# Nanobody swaps against a stress-response A/B barrel protein

The target was the stress-response A/B barrel domain-containing protein from an Actinomycetes bacterium.

Target sequence: MLSVRWKAGAAATERGARLMAATEARFGRYRDLPGVAIAALRLRRSWPTLDGAVALSLAAQPLKRTTRSISVWQSEEHLLAFLHSPAHLAIVRRYRGRLSIRSVIWSSGSFNPACARDEAERHLSD

Starting nanobody (both chains numbered sequentially): QVQLVESGGGLVQAEGSLRLSCLVSGDVKLILQQGWYRQAPGKQREFVARISLLGYPDYADSVRGRFTISKDNSKKTLYLQMGSLQPEDTAVYYCRLKSISRYWGQGTQVTVSS

Modelled complex:
Amino acid sequence: MLSVRWKAGAAATERGARLMAATEARFGRYRDLPGVAIAALRLRRSWPTLDGAVALSLAAQPLKRTTRSISVWQSEEHLLAFLHSPAHLAIVRRYRGRLSIRSVIWSSGSFNPACARDEAERHLSD
Amino acid sequence: QVQLVESGGGLVQAEGSLRLSCLVSGDVKLILQQGWYRQAPGKQREFVARISLLGYPDYADSVRGRFTISKDNSKKTLYLQMGSLQPEDTAVYYCRLKSISRYWGQGTQVTVSS
């Protein structure tokens, strides 16, 4: 598992309950992995300015042709807005039909970076 | 509380068509995925079709080209247009909604006679 450290978002210092989201993408071809990884890292770079975003974790297992993201939000409304954003839609359109997606969301009373990756694994395994 | 109510099932002759509906009631804001599954007697429940939050559909190979999934967010309704029906499509069809929780409908019977 290759991972990068958590990226703080625009709402990282806000208090309150968090909406957690995890996505695992599996690729049919190795050739698609670098492009998606680059796109994900570009989104990560913008995270500090993204409305309602608290944190982001990115990971990959290149030998398994998989990537995983965990995003943390102030609310469902903020996540929904991001999912419809031009940046996210561009990635979806480019890779539509070339990868298999699993996604989960859950609520947490607070964001704990030490526990969140294990928490995501449990929800993704359900 | 979220409830899913399927309708539109029934008896139809082979090569016929049916349209299933699934009404979503209750307070759910973010729906990651909606879909249809089916279970024939003596068989395991199997995937039929699903549609993502952004409206991109996916189908089981056995129904691709014959079935069309769609949704109407204003009516909170998921649809499955089933065409070119065959006896092997006979099953109870279930609506599924994936949000923070996973929800299932009670099912609607589809029977295709030869």
């Amino acid at each position: 598992m290759l991972s990068v450290r958590w990226k703080a978002g625009a709402a990282a210092t806000e208090r309150g309950a968090r909406l957690m989201a995890a996505t695992e993408a599996r690729f049919g071809r190795y050739r698609d992995l670098p492009g998606v990884a680059i796109a994900a890292l570009r989104l990560r770079r913008s995270w500090p300015t993204l409305d309602g975003a608290v944190a982001l974790s990115l990971a990959a297992q290149p030998l398994k042709r998989t990537t995983r993201s965990i995003s943390v939000w102030q609310s469902e409304e903020h996540l929904l807005a991001f999912l419809h954003s031009p940046a996210h839609l561009a990635i979806v359109r480019r890779y539509r039909g070339r990868l298999s997606i699993r996604s989960v969301i859950w609520s947490s009373g607070s964001f704990n970076p030490a526990c969140a990756r294990d928490e995501a694994e449990r929800h993704l395994s359900d | 509380q979220v409830q899913l109510v399927e309708s539109g099932g029934g008896l139809v002759q082979a090569e016929g068509s049916l349209r299933l509906s699934c009404l979503v009631s209750g307070d759910v804001k973010l729906i990651l995925q909606q879909g249809w599954y089916r279970q024939a007697p003596g068989k395991q429940r199997e995937f039929v079709a699903r549609i993502s939050l952004l409206g991109y559909p996916d189908y089981a190979d056995s129904v691709r080209g014959r079935f069309t999934i769609s949704k109407d967010n204003s009516k909170k309704t998921l649809y499955l247009q089933m065409g070119s029906l065959q006896p092997e499509d006979t099953a109870v069809y279930y609506c599924r909604l994936k949000s923070i929780s996973r929800y299932w409908g009670q099912g609607t019977q589809v029977t295709v006679s030869s």

All structures, and all verdicts on whether a swap helped binding, hurt it or left it alone, were computed rather than measured.

## Trial 1: Ser99→Asp

Ser99, in the nanobody's CDR3, only grazed target Ile105. Aspartate there was far inferior by the score. No reliable binding pose emerged, perhaps because a charge sat poorly beside that hydrophobic side chain.

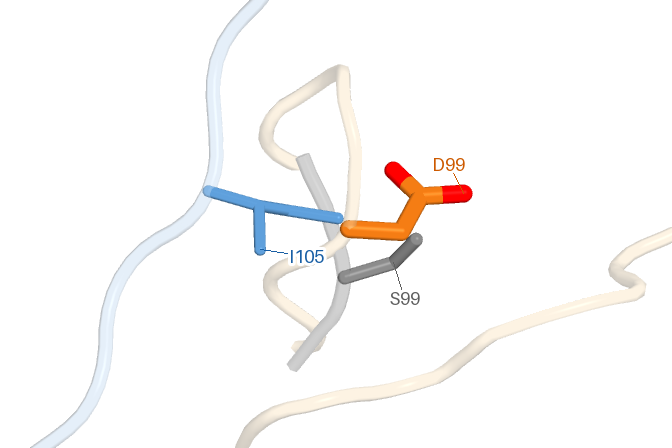
Ser99→Asp near target Ile105, with the old side chain gray, the new one orange and target residues blue. Dashes in these pictures mark polar contacts in a single prediction; some don't hold up in repeat predictions, and the text doesn't count them.

## Trial 2: Leu32→Phe

Leu32 in CDR1 lay against the target strand at Ser103, Val104 and Ile105. By the score, phenylalanine was greatly inferior. The complex could not be modelled with confidence, suggesting that a rigid ring did not fit the leucine's space.

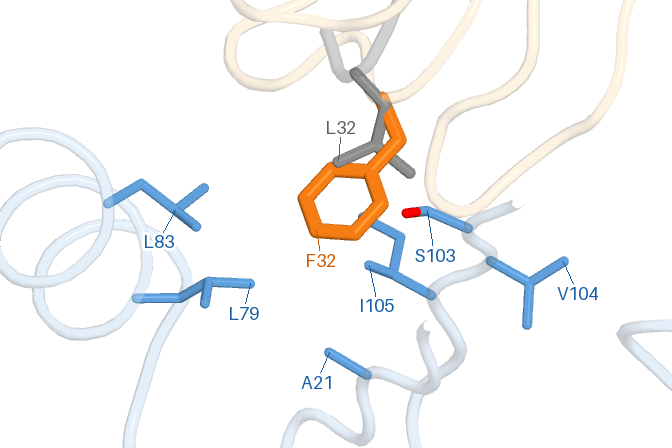
Leu32→Phe with target Ser103, Val104, Ile105 and nearby residues.

## Trial 3: Leu32→Asp

The same strand-facing leucine became aspartate. This variant was also far inferior, with no dependable pose. Burying a carboxylate against target Val104 and Ile105 would probably cost hydration without supplying a charge partner.

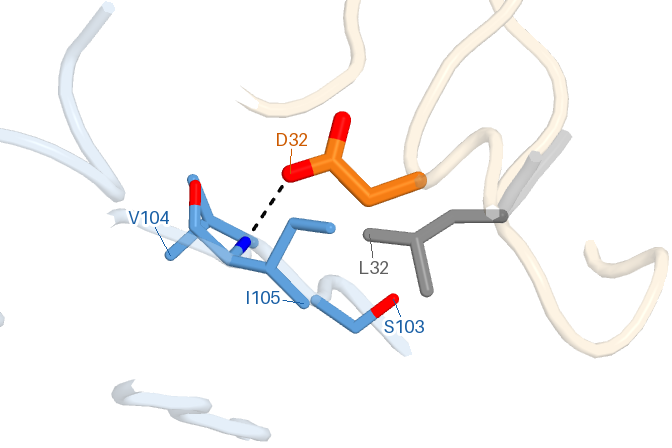
Leu32→Asp beside target Ser103, Val104 and Ile105.

## Trial 4: Tyr56→Ser

Tyr56 in CDR2 rested on target Val92 and Arg96. The score rated serine inferior by a wide margin. Its placement was uncertain, and so short a side chain likely left that surface uncovered.

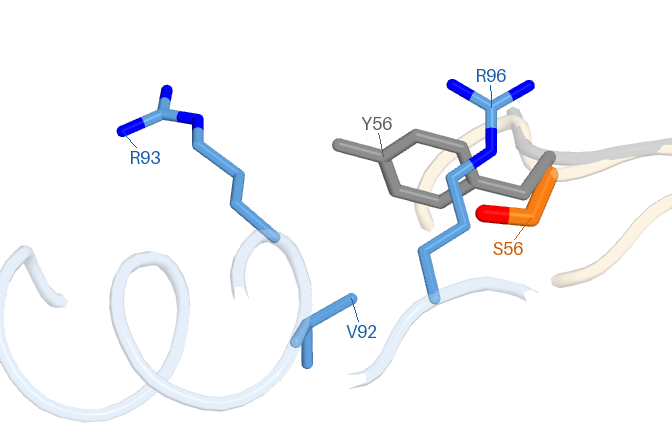
Tyr56→Ser overlaid on the earlier pose, near target Val92, Arg93 and Arg96.

## Trial 5: Leu53→Ser

Leu53 in CDR2 met Leu80 and Leu83 on a target helix. Serine proved far inferior, so the starting nanobody remained the working design. No convincing pose formed, plausibly because a small polar group could not replace leucine-to-leucine packing.

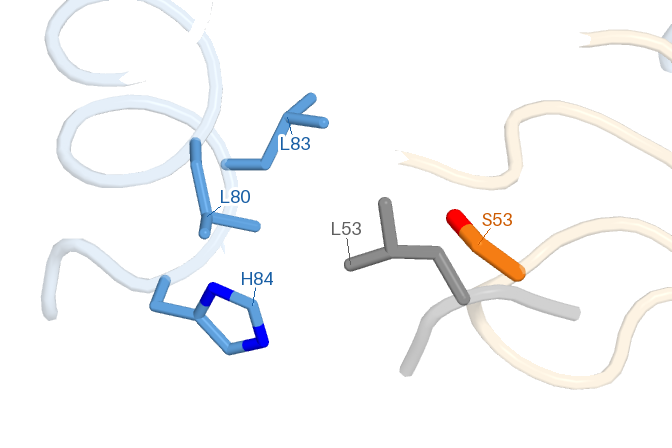
Leu53→Ser near target Leu80, Leu83 and His84.

## Trial 6: Leu54→Phe

Leu54 in CDR2 touched the target's helical residues His84, Leu89 and Val92. Phenylalanine was superior by the score and entered the working design.

Phe54 kept those contacts, reached target Leu83 and His88, and made a backbone hydrogen bond to target Arg96. Nanobody Arg50 gained contact with target Arg102, while Tyr56 added target Tyr95 and a hydrogen bond to the Val92 backbone. Broader coverage may have outweighed two losses: nanobody Leu53 left target Leu80, and Lys98 lost its hydrogen bond to the target's Ser103 backbone.

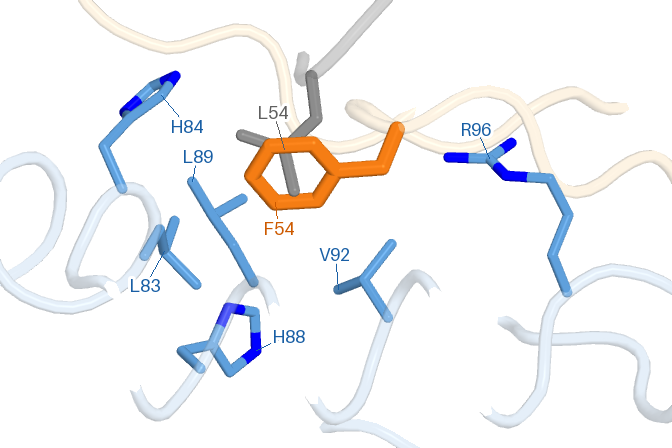
Leu54→Phe among target Leu83, His84, His88, Leu89, Val92 and Arg96.

## Trial 7: Phe54→Tyr

This swap added a hydroxyl to the ring lying among the target's Leu83, His84, His88, Leu89 and Val92. The result was far inferior by the score, and no pose was trustworthy. The hydroxyl may have lacked room or a hydrogen-bond partner.

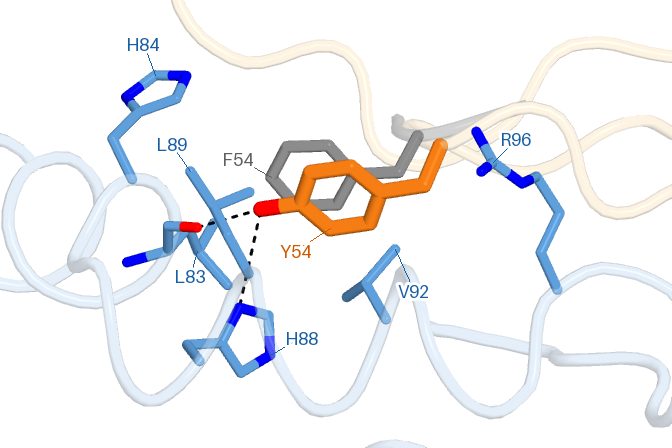
Phe54→Tyr among target Leu83, His84, His88, Leu89 and Val92.

## Trial 8: Gln33→Ser

Gln33 in CDR1 brushed target Ile101, Arg102 and Ser103. Serine came out heavily inferior. It held no steady contact, nanobody Tyr56 left target Tyr95, and the nanobody's Arg96 and Arg102 lost bonds to target Asp126 and His123, respectively. Glutamine's light contacts hardly explained this, though it may have supported the surrounding loops.

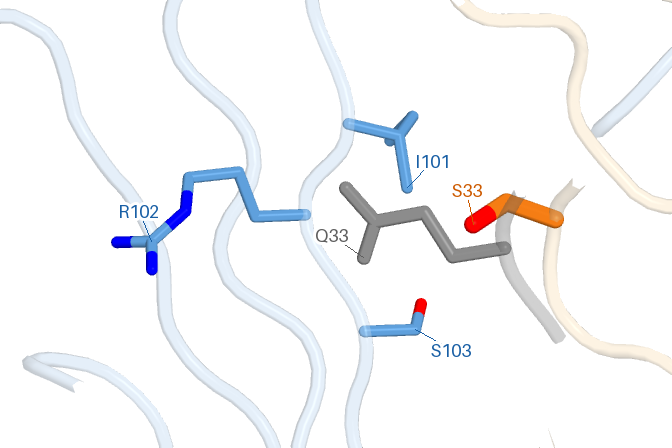
Gln33→Ser beside target Ile101, Arg102 and Ser103.

## Trial 9: Arg50→Val

Arg50 in CDR2 leaned on target Arg102. The score placed valine as far inferior. It made no lasting target contact, and although nanobody Lys98 regained its hydrogen bond, Phe54 lost target His84 and Arg96, and Tyr56 lost Tyr95. Arginine's length may have helped position CDR2 despite the like charge opposite.

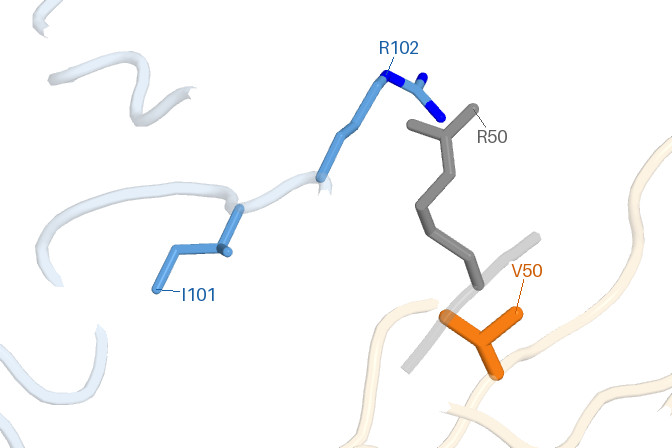
Arg50→Val near target Ile101 and Arg102.

## Trial 10: Gly55→Asp + Arg96→Lys + Ser99→Asn

Gly55 in CDR2 skimmed target Arg96. In CDR3, the nanobody's own Arg96 formed a salt bridge with target Asp126, and Ser99 grazed target Ile105. The combination was far inferior by the score and gave no reliable pose. Lost glycine flexibility or altered salt-bridge geometry could have contributed, but no swap was isolated.

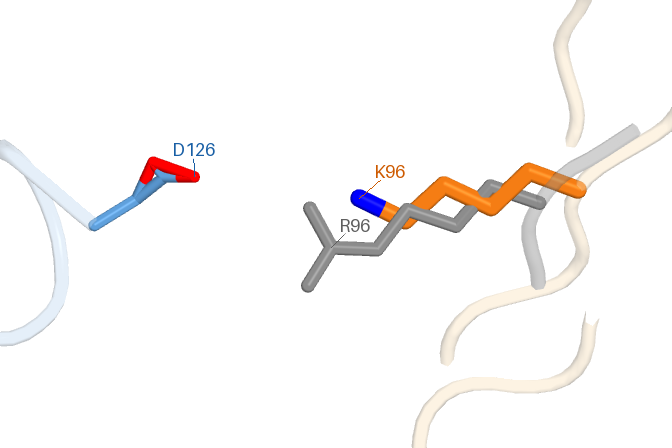
Arg96→Lys in the nanobody, near target Asp126.

## Trial 11: Tyr56→Leu + Lys98→Asp + Ile100→Trp

Tyr56 touched target Val92, Tyr95, Arg96, Leu99 and Ile101, hydrogen bonding to the Val92 and Arg96 backbones. In CDR3, Lys98 bonded to the backbone of target Asp126, and Ile100 lay on target Ile105, Trp106 and Ser107. Together the swaps were superior by the score, and all three joined the working design.

Trp100 kept the strand contacts, added target Leu19 and hydrogen bonded to Glu76. Leu56 retained target Arg96 and Ile101, while Asp98 had no steady partner. Nanobody Ser52 gained target Ile101, and Asp58 engaged target Arg26 and Ser100. The Lys29 salt bridge to target Glu77 disappeared, as did Leu30's contact with target Leu79 and Phe54's with His84. The indole's reach was a plausible benefit, but the credit belonged to the set.

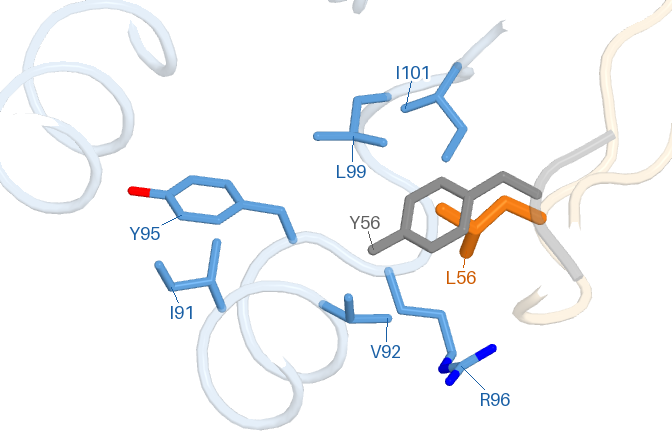
Tyr56→Leu near target Val92, Tyr95, Arg96, Leu99 and Ile101.

## Trial 12: Phe54→Leu + Asp58→Tyr + Arg102→Thr

Phe54 sat against the helical patch around target Leu89. Asp58 in CDR2 had a salt bridge to target Arg26 and a hydrogen bond to Ser100, while Arg102 in CDR3 bonded to target His123 and Asp126 and lay near target Arg102. By the score, this trio was greatly inferior. No credible pose remained, possibly because two salt-bridging side chains went at once.

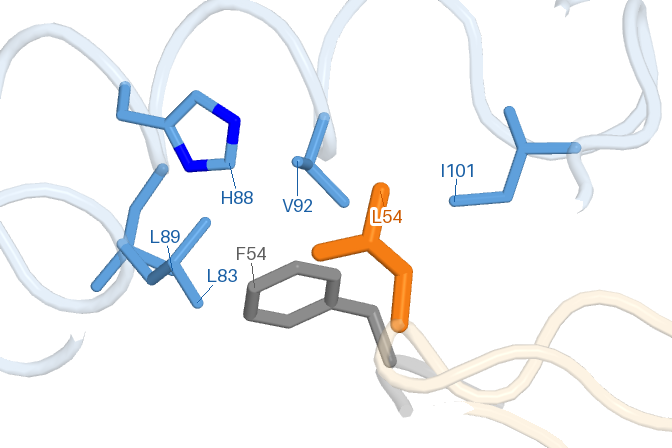
Phe54→Leu overlaid on the earlier pose, near target Leu83, His88, Leu89 and Val92.

## Trial 13: Trp100→Thr

Trp100 spanned target Leu19, Ile105, Trp106 and Ser107 and bonded to Glu76. Threonine was far inferior by the score. It touched only Ile105. Nanobody Leu30 regained target Leu79, but Gln33 left target Arg102 and Asp58 lost its hydrogen bond. Threonine was probably too small to cover this patch.

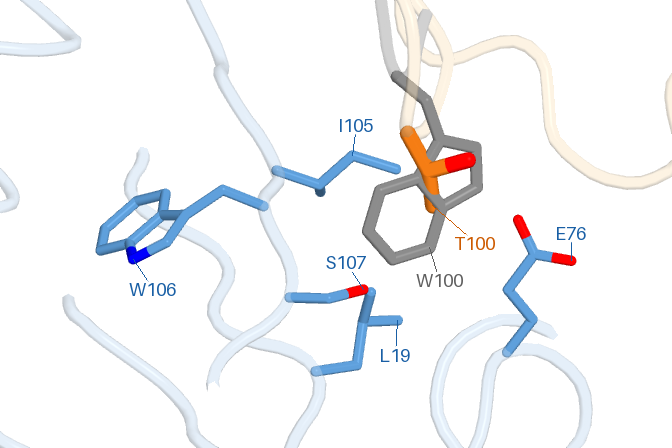
Trp100→Thr with target Leu19, Glu76, Ile105, Trp106 and Ser107.

## Trial 14: Asp58→Tyr

Here Asp58, the partner of target Arg26 and Ser100, changed alone. The variant ranked far inferior and could not be placed confidently. This swap was therefore enough to cause a drop like that in trial 12, likely by replacing a compact charged group with a bulky neutral ring.

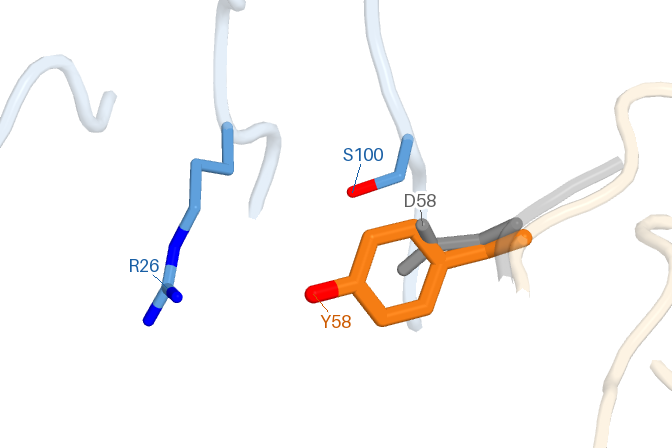
Asp58→Tyr near target Arg26 and Ser100.

## Trial 15: Leu32→Lys

Leu32 still lay along target Ser103, Val104 and Ile105. The score judged lysine far inferior, and the pose was unresolved. With both charges and an aromatic ring disfavored, this site appeared to need leucine's size as well as its hydrophobicity.

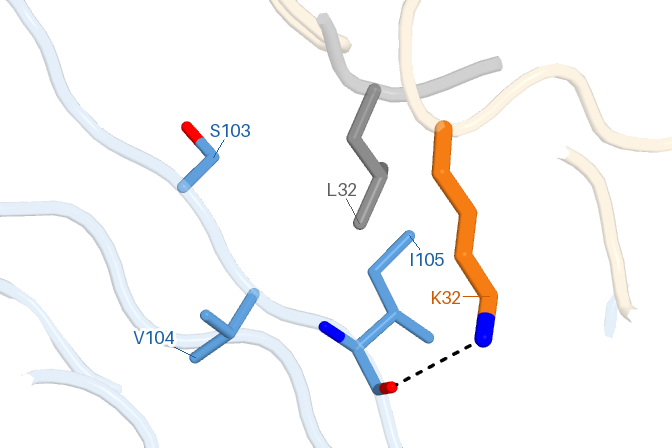
Leu32→Lys beside target Ser103, Val104 and Ile105.

## Trial 16: Leu30→Met + Ser52→Val + Asp58→Leu

Leu30 in CDR1 touched target Glu76, Ser52 in CDR2 touched target Ile101, and Asp58 held target Arg26 and Ser100. This set was inferior by a large margin, with no dependable pose. Losing the aspartate again was a reasonable suspect, though the other swaps were never tested alone.

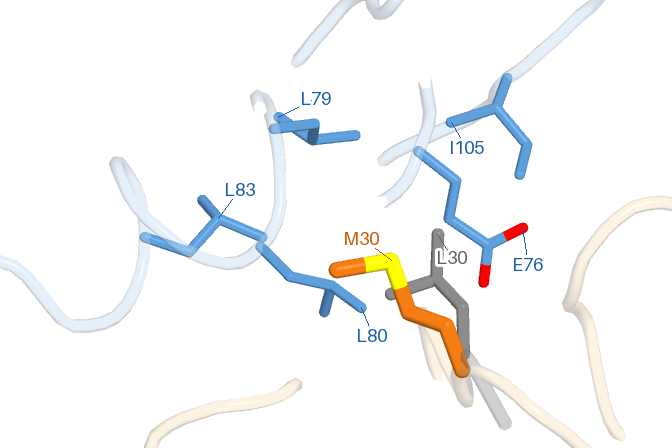
Leu30→Met overlaid on the earlier pose, near target Glu76, Leu79, Leu80 and Ile105.

## Trial 17: Phe54→Leu

Phe54 contacted target Leu83, His88, Leu89 and Val92, with a backbone hydrogen bond to Arg96. Leucine was superior by the score and became part of the working design.

Leu54 gave up target Leu83 and His88, recovered His84 and kept the rest. Nanobody Gly55 gained a backbone hydrogen bond to target Arg96, Leu56 reached Val92, and Leu30 reached Leu80. Nanobody Arg64 moved away from the like-charged target Arg26, while nanobody Arg102 lost its bond to His123. Since phenylalanine had been favored in trial 6, the best size here apparently depended on other residues, perhaps the neighboring Leu56.

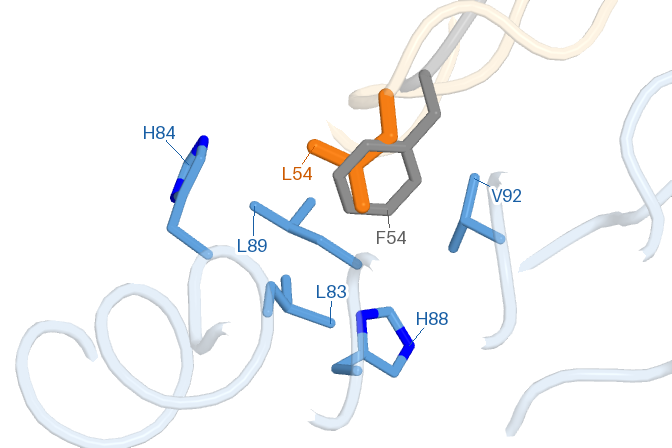
Phe54→Leu among target Leu83, His84, His88, Leu89 and Val92.

## The resulting design

The best design came from trial 17 and differed from the start by Tyr56→Leu + Lys98→Asp + Ile100→Trp. It was far superior to the start by the score, with a confidently predicted interface.

Its sequence: QVQLVESGGGLVQAEGSLRLSCLVSGDVKLILQQGWYRQAPGKQREFVARISLLGLPDYADSVRGRFTISKDNSKKTLYLQMGSLQPEDTAVYYCRLDSWSRYWGQGTQVTVSS

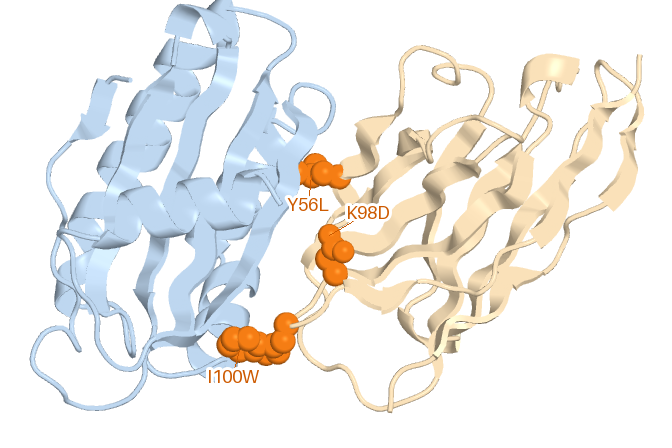
The whole final complex, with the target pale blue, the nanobody pale orange and side chains differing from the start as orange spheres.

## What this target wants from a binder

The predictions favored well-fitted hydrophobic side chains on two surfaces. Along the target strand from Ser103 to Ser107, that meant leucine at nanobody position 32 and a large residue at 100, where tryptophan also reached target Leu19 and Glu76. On the helical face, it meant leucine at 53, leucine or phenylalanine at 54 depending on context, and a substantial side chain such as leucine or tyrosine at 56.

Around these, the models favored keeping nanobody Gln33, Arg50 and Asp58, the last hydrogen bonding to target Ser100. They disfavored charge or an aromatic ring at 32, aspartate at 99, tyrosine at 54 or 58, and shrinking positions 33, 50, 53, 56 or 100 to the small residues tried.